Mutating a minibinder against the RsbRD N-terminal domain-containing protein of Chlorobiaceae

Target, the RsbT co-antagonist protein RsbRD N-terminal domain-containing protein: MTRAWEQIVKENRNVLLERWTSSVVAMLPGGMSHGSLVATAIAEELGVLLDAVADRSMQAAEPIMRITRILAVQDIPPSKSLSILFMLKGMIEALPVECDHPCRDRLEELTLQAFDSYMKHRETIYQIKYDEARRKMHMALRRAEA

Starting minibinder, 75 residues: MTKEELEEYIERLIAELEDALRKARAPKLRGQIRRALAGARGVRDNDASFQELLNVAAVAITVLELFAREIERRQ

Co-folded model of the target and the binder:
């Protein structure tokens, strides 16, 4: 059974995807263009995720995992990375049909899934960045002591 | 993980992407592999920043997961 909000998302897929992709890419650190490797990968996965938002028979967990991996390596706050479903909610609410209770529930569910995936990726990234910073500091301290 | 270790990891990702390109059939996936491979070769062949290496690695891993899903669908 297809809900009215799901049908509206499907009917407006290209406009929603264009707006959503532009907003997500805009939050990436400066110098990032729509043609970059990162922006292109994000755009492709947002398309997969948008289709899974509108169609519960599609697995949203996979594009969520892939998108959150890419976002977790960016030098941006976690709150920005996890806001991507809130961005979509706002864009759906600008359409002629309101994001109703089932629509909001869906987007909240996916945000919680994104949080879980993002945090797992972020744990790994923090360790990698911490090890690099520590190594640079040890090298600088050894020069100062020589 | 040091920058040098991440560079070594990028070399392994390049080898995996090259293998995936030989085996992938779907045109969209092949395009994704080619772009990831070009990015990985770019950061390998230049003095790329630590952040650029991380960006490439994240995309490459993502593309290799997509490749793994294509292989699973054939079985």
């Amino acid at each position: 059974m297809t809900r009215a909000w799901e049908q509206i998302v499907k009917e407006n897929r290209n406009v929603l995807l264009e707006r959503w992709t532009s907003s997500v890419v805009a939050m990436l650190p400066g110098g990032m263009s729509h043609g970059s490797l990162v922006a292109t990968a994000i755009a492709e996965e947002l398309g997969v995720l948008l289709d899974a938002v509108a169609d519960r028979s599609m697995q949203a967990a996979e594009p969520i995992m892939r998108i959150t991996r890419i976002l977790a390596v960016q030098d941006i706050p976690p709150s920005k990375s996890l806001s991507i479903l809130f961005m979509l909610k706002g864009m759906i609410e600008a359409l002629p049909v309101e994001c109703d209770h089932p629509c909001r529930d869906r987007l909240e569910e996916l945000t919680l899934q994104a949080f879980d995936s993002y945090m797992k990726h972020r744990e790994t990234i923090y360790q990698i960045k911490y090890d690099e910073a520590r190594r640079k500091m040890h090298m600088a301290l050894r020069r100062a002591e020589a | 993980m040091t920058k040098e270790e991440l560079e070594e990891y990028i070399e392994r990702l390049i080898a995996e992407l090259e293998d995936a390109l030989r085996k992938a059939r779907a045109p969209k996936l092949r395009g994704q592999i080619r772009r990831a491979l070009a990015g990985a070769r770019g950061v390998r062949d230049n003095d790329a920043s630590f952040q650029e290496l991380l960006n490439v690695a994240a995309v490459a891993i993502t593309v290799l997961e997509l490749f793994a899903r294509e292989i699973e669908r054939r079985q």

At the start, binder helix 3 lay across a hydrophobic patch of target L37, V38, A41, I70 and V73, bordered by target E62, R66 and R69. Binder helix 2 faced target E44, while the binder's N terminus and F50 met the target helix bearing I128, K129 and E132. All structures and outcomes here were computed, not measured in an assay. Each mutant was made from and compared with the template, the best design up to that point.

Mutant K3N/R35V/Q51F/R69E was annotated as sharply lowering predicted affinity. No reliable pose emerged. In the template, binder R35 and R69 formed salt bridges with target E44 and E62, and binder Q51 hydrogen-bonded to the backbone of target V73. The replacements could not supply those bonds, which may have contributed.

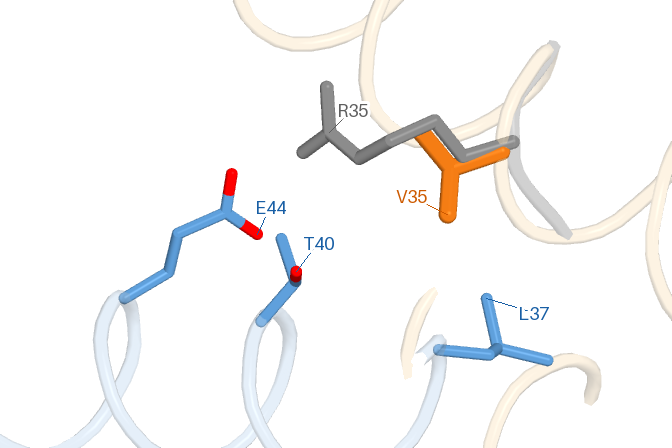
R35V overlaid on the template's pose near target L37, T40 and E44, with the old side chain gray, the new one orange and target residues blue. Throughout, dashed lines are the polar contacts of just the one model drawn; the text follows the consensus of the predictions, so the two can differ.

Q32E/A36L/F50W/A58G in the binder greatly weakened modelled binding and left its placement uncertain. Q32E would put an acid beside target E44, formerly a hydrogen-bond partner. A58G removed a methyl that touched target R69, I70 and V73, and glycine may also have loosened the helix.

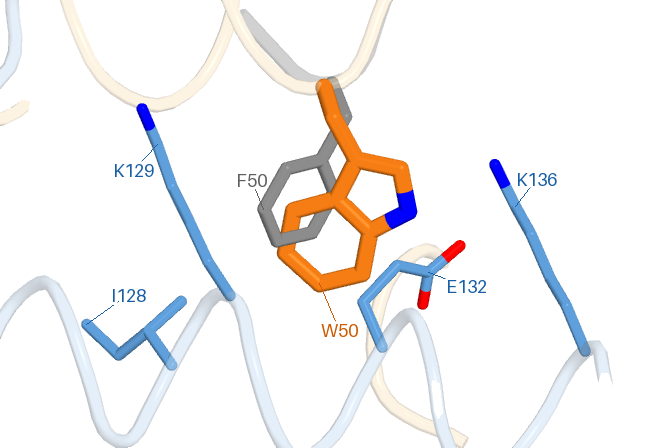
F50W overlaid on the template's pose near target I128, K129 and E132.

The verdict on F50I/N55Q/T62N was reduced predicted binding. Binder Q55 and N62 preserved the hydrogen bonds to target Q74 and R69, but I50 reached only target E132, whereas phenylalanine had also covered I128 and K129. Lost hydrophobic packing may have outweighed new contacts with target S33 and H34.

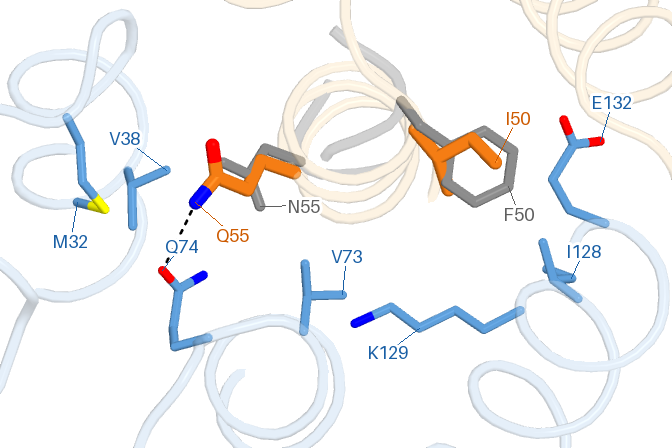
N55Q and F50I with target V73, Q74, I128 and E132.

With V56F/R69Y, the computed affinity fell steeply. Binder F56 made fuller contact with target L37 than valine had, while binder Y69 rested against target E62 without the former salt bridge. These modest contact changes did not explain so large a drop.

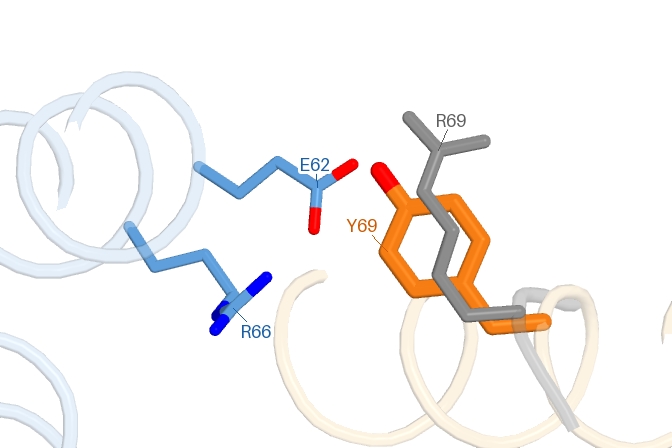
Binder R69Y with target E62 and R66.

Taken as a pair, L54M/E65D appeared to favor binding in the model, and this mutant became the template. Binder L54 had leaned on target K129, whereas the flexible methionine reached target V73, I125 and I128, plausibly a better hydrophobic match. The shorter acid at binder 65 switched its salt bridge from target R69 to R66. Either mutation could have supplied the gain.

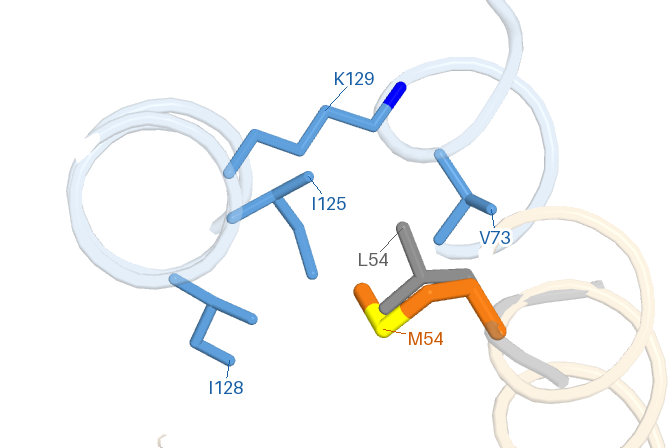
L54M with target V73, I125, I128 and K129.

Mutant M1H/F50N/R69K was predicted to be affinity-lowering. Binder M1 and F50 had both covered target I128, and their more polar replacements held no lasting contact, suggesting that this surface needed nonpolar partners. Binder K69 stayed against target E62 but lacked arginine's salt bridge.

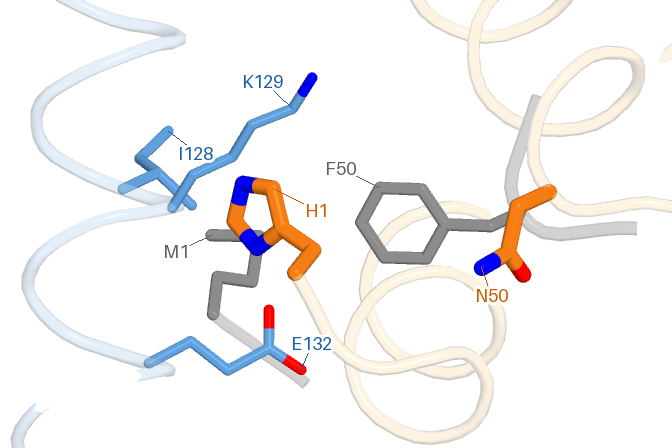
M1H and F50N with target I128, K129 and E132.

A58D/R69Y in the binder severely weakened predicted binding, and no dependable complex formed. Binder A58 had sat against target V73, where burying a carboxylate would probably be costly. R69Y also removed the charge that paired with target E62, so the cause was not isolated.

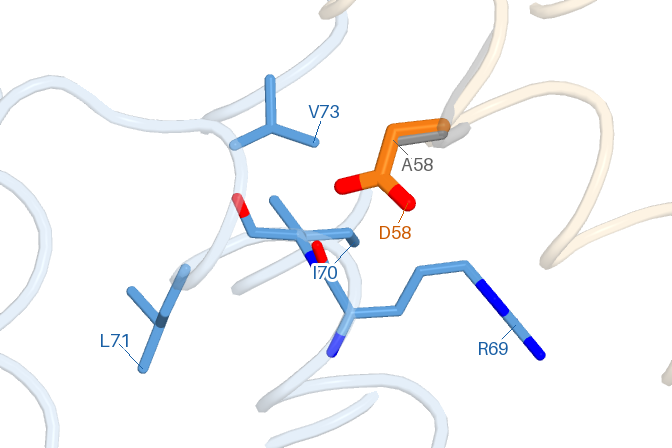
A58D overlaid on the template's pose near target R69, I70 and V73.

The computed verdict on M54L/D65E/R69E was reduced binding. Leucine only grazed target V73 and K129, giving up methionine's packing, and binder E65 returned to target R69. Binder E69 bridged to target R66 but sat near the like charge of target E62. Both the reversions and that repulsion could have mattered.

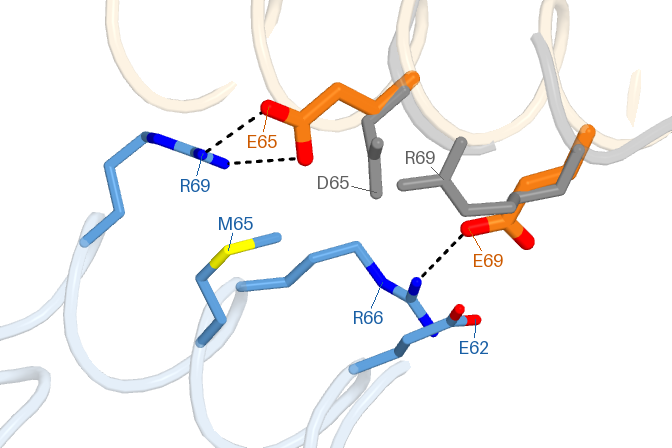
Binder D65E and R69E with target E62, R66 and R69.

With A58W/L66W, expected affinity fell sharply, and the binder found no convincing pose. Binder A58 and L66 had fitted against target V73 and R66, respectively. Two large indole rings probably demanded more room than this helix face offered.

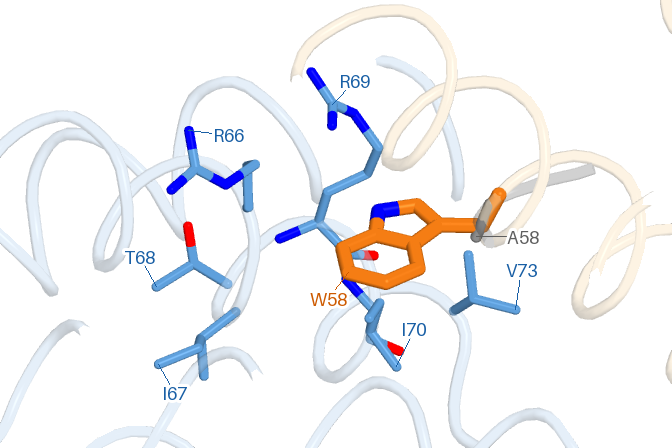
A58W overlaid on the template's pose near target R66, R69, I70 and V73.

Taken together, Q32S/N55Y/L66M appeared to disfavor modelled binding strongly. The new contacts could not be established. Serine may have been too short to keep binder Q32's hydrogen bond to target E44, and tyrosine too bulky for binder N55's place by target V38 and Q74.

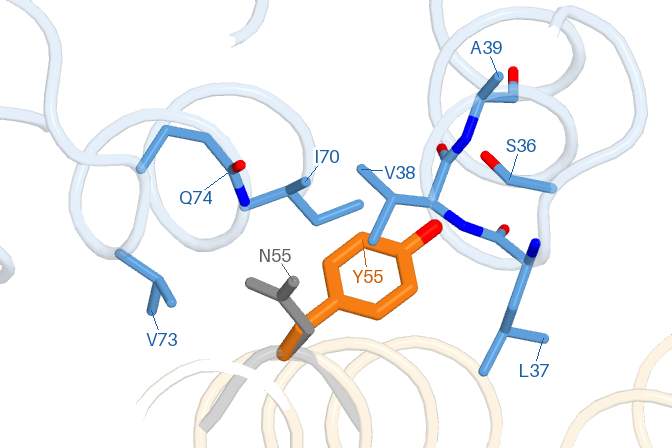
N55Y overlaid on the template's pose near target V38, V73 and Q74.

Mutant Q32R/I61T/T62V was annotated as enhancing predicted affinity and became the template. Binder R32 replaced a neutral hydrogen bond with salt bridges to target E44 and E45. Binder V62 gave up threonine's hydrogen bond to target R69 but added packing against I70, and binder T61 still touched target R69. Better charge pairing and a more hydrophobic contact were both plausible contributors.

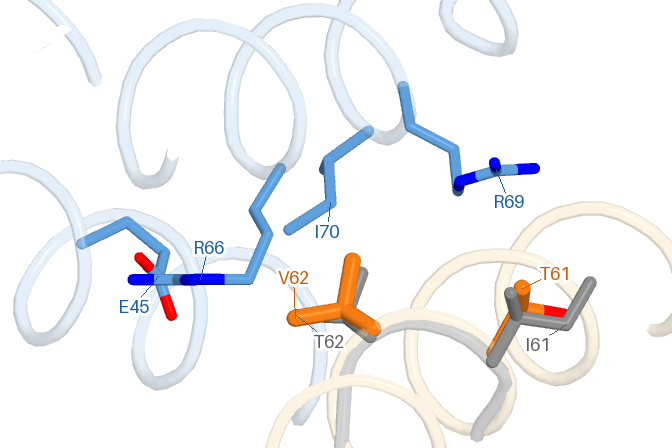
T62V and I61T with target E45, R66, R69 and I70.

E5R/M54Y/V59M in the binder greatly weakened computed binding, leaving no trustworthy pose. Binder E5 had only brushed target R135, but binder M54 had contacted target V73 and I128, and binder V59 had nestled among target L37, V38 and A41. Larger side chains may have overfilled those two sites.

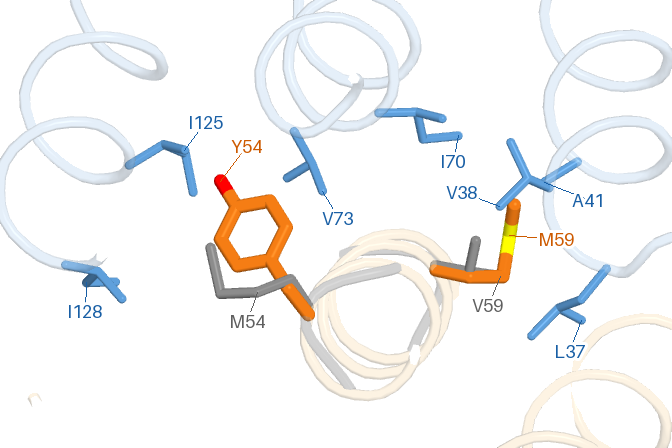
M54Y and V59M overlaid on the template's pose near target L37, V38, A41, V73 and I128.

The verdict on M1Q/T2K was a reduction in predicted binding. Binder K2 gained contact with target D131, but binder Q1 lost methionine's hold on target I128 and merely skimmed R135. As with M1H, uncovering a hydrophobic surface was a possible cost.

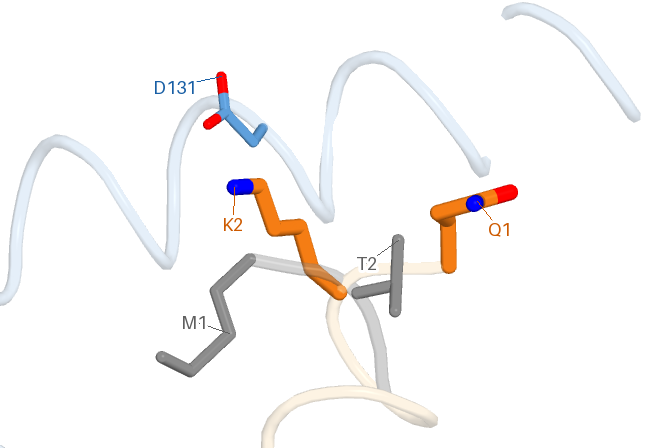
M1Q and T2K near target D131, with the template overlaid on the mutant's pose.

With G42D/N55E/L66V/R69A, the modelled affinity rose, and all four mutations entered the template. Binder D42 gained a hydrogen bond to target H34, while binder E52 bonded to target S33 and binder V56 settled against H34. Binder E55 exchanged target V38 and Q74 for V73, and binder V66 kept contact with target R66. Closer engagement of the target's S33–H34 loop may have compensated for the salt bridge to target E62 that R69A removed.

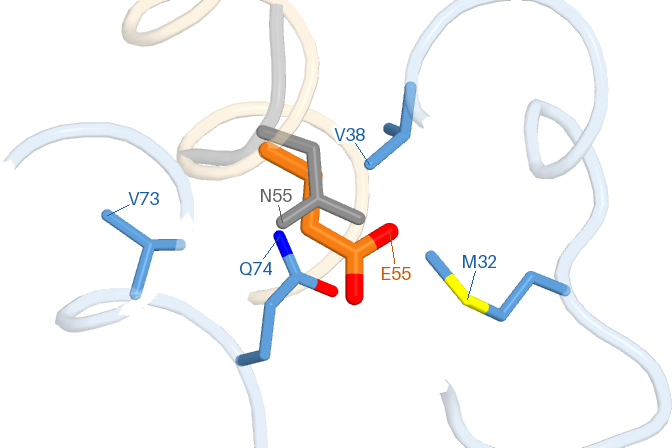
N55E with target M32, V38, V73 and Q74.

As a set, A36D/E55M/V56T/V59Y appeared highly unfavorable to predicted binding. The pose was unresolved. Binder A36, V56 and V59 had all lain near target L37, so the mutations would bring a charge, a hydroxyl and a large ring to a patch that seemed to suit compact nonpolar groups.

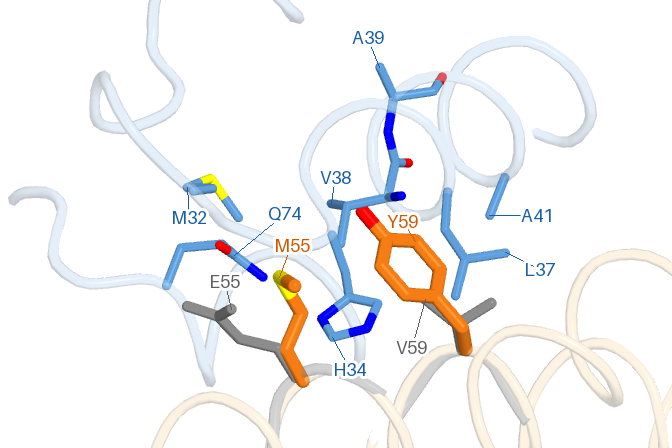
E55M and V59Y overlaid on the template's pose near target L37, V38, A41 and Q74.

Mutant F50M/Q51N/E52A/D65Q was computed to be strongly affinity-lowering, with no credible placement. E52A removed the side chain that bonded to target S33, and D65Q removed the charge paired with target R66. The shorter binder N51 may also have failed to reach the backbone of target V73, and F50M took the ring away from target I128.

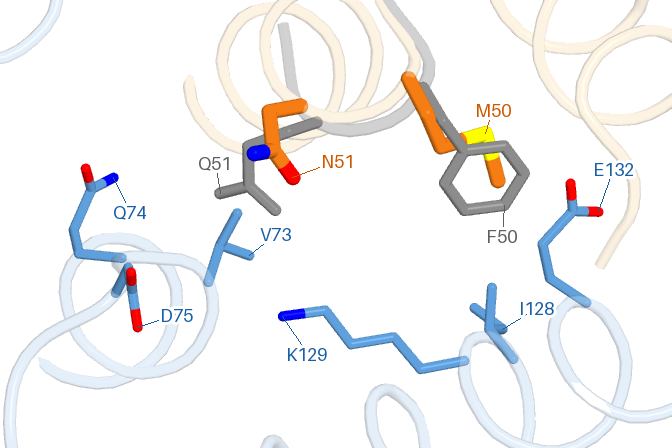
Q51N and F50M overlaid on the template's pose near target V73, Q74, I128 and E132.

G39K/V56N in the binder weakened expected binding by a wide margin, and the complex could not be modelled reliably. Binder G39 had lightly touched target H34 and L37, and binder V56 had pressed against both. Lysine may have crowded that space, while asparagine would be a poor partner for leucine.

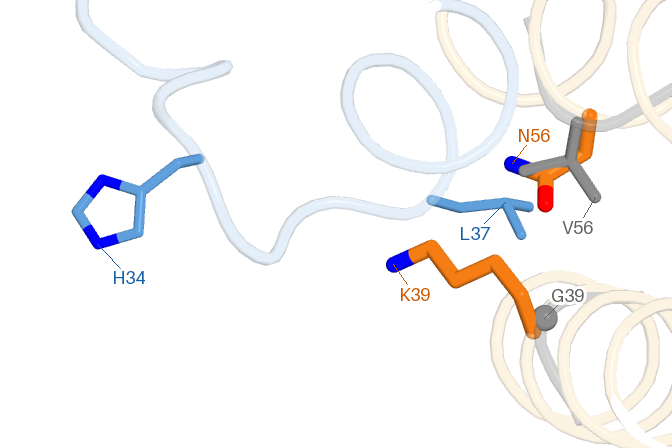
V56N and G39K with target H34 and L37.

The best design carried Q32R, G42D, L54M, N55E, I61T, T62V, E65D, L66V and R69A. It had a confidently modelled interface and was predicted to bind far better than the start.

Final sequence: MTKEELEEYIERLIAELEDALRKARAPKLRGRIRRALAGARDVRDNDASFQELMEVAAVATVVLDVFAAEIERRQ

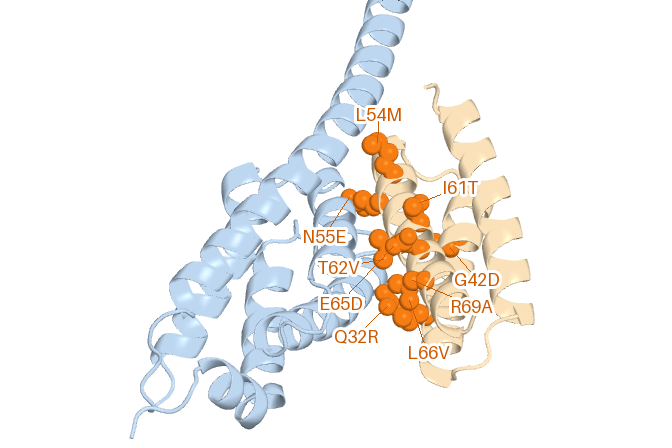
The final complex, with the target pale blue, the binder pale orange and side chains that differ from the start as orange spheres.

Because mutations came in groups, preferences at single positions remained inferences. The predictions favored a compact hydrophobic face on binder helix 3: valines at 56, 59 and 62 against target L37, V38, A41 and I70, a small alanine at 58, and a flexible methionine at 54 reaching target V73 and I125. They also favored keeping binder M1 and F50 over target I128.

Around that core, the predictions favored complementary polar groups: arginines at binder 32 and 35 facing the target's acidic E44–E45 patch, aspartate at binder 65 for target R66, and hydrogen bonds from binder D42, E52 and Q51 to target H34, S33 and the V73 backbone, respectively. The salt bridge to target E62 was dispensable when other contacts were gained. The designs to avoid, on these predictions, were those with bulky rings at binder 54, 55, 56, 58 or 59, a charge at 58, or polar replacements at 1, 50 and 56.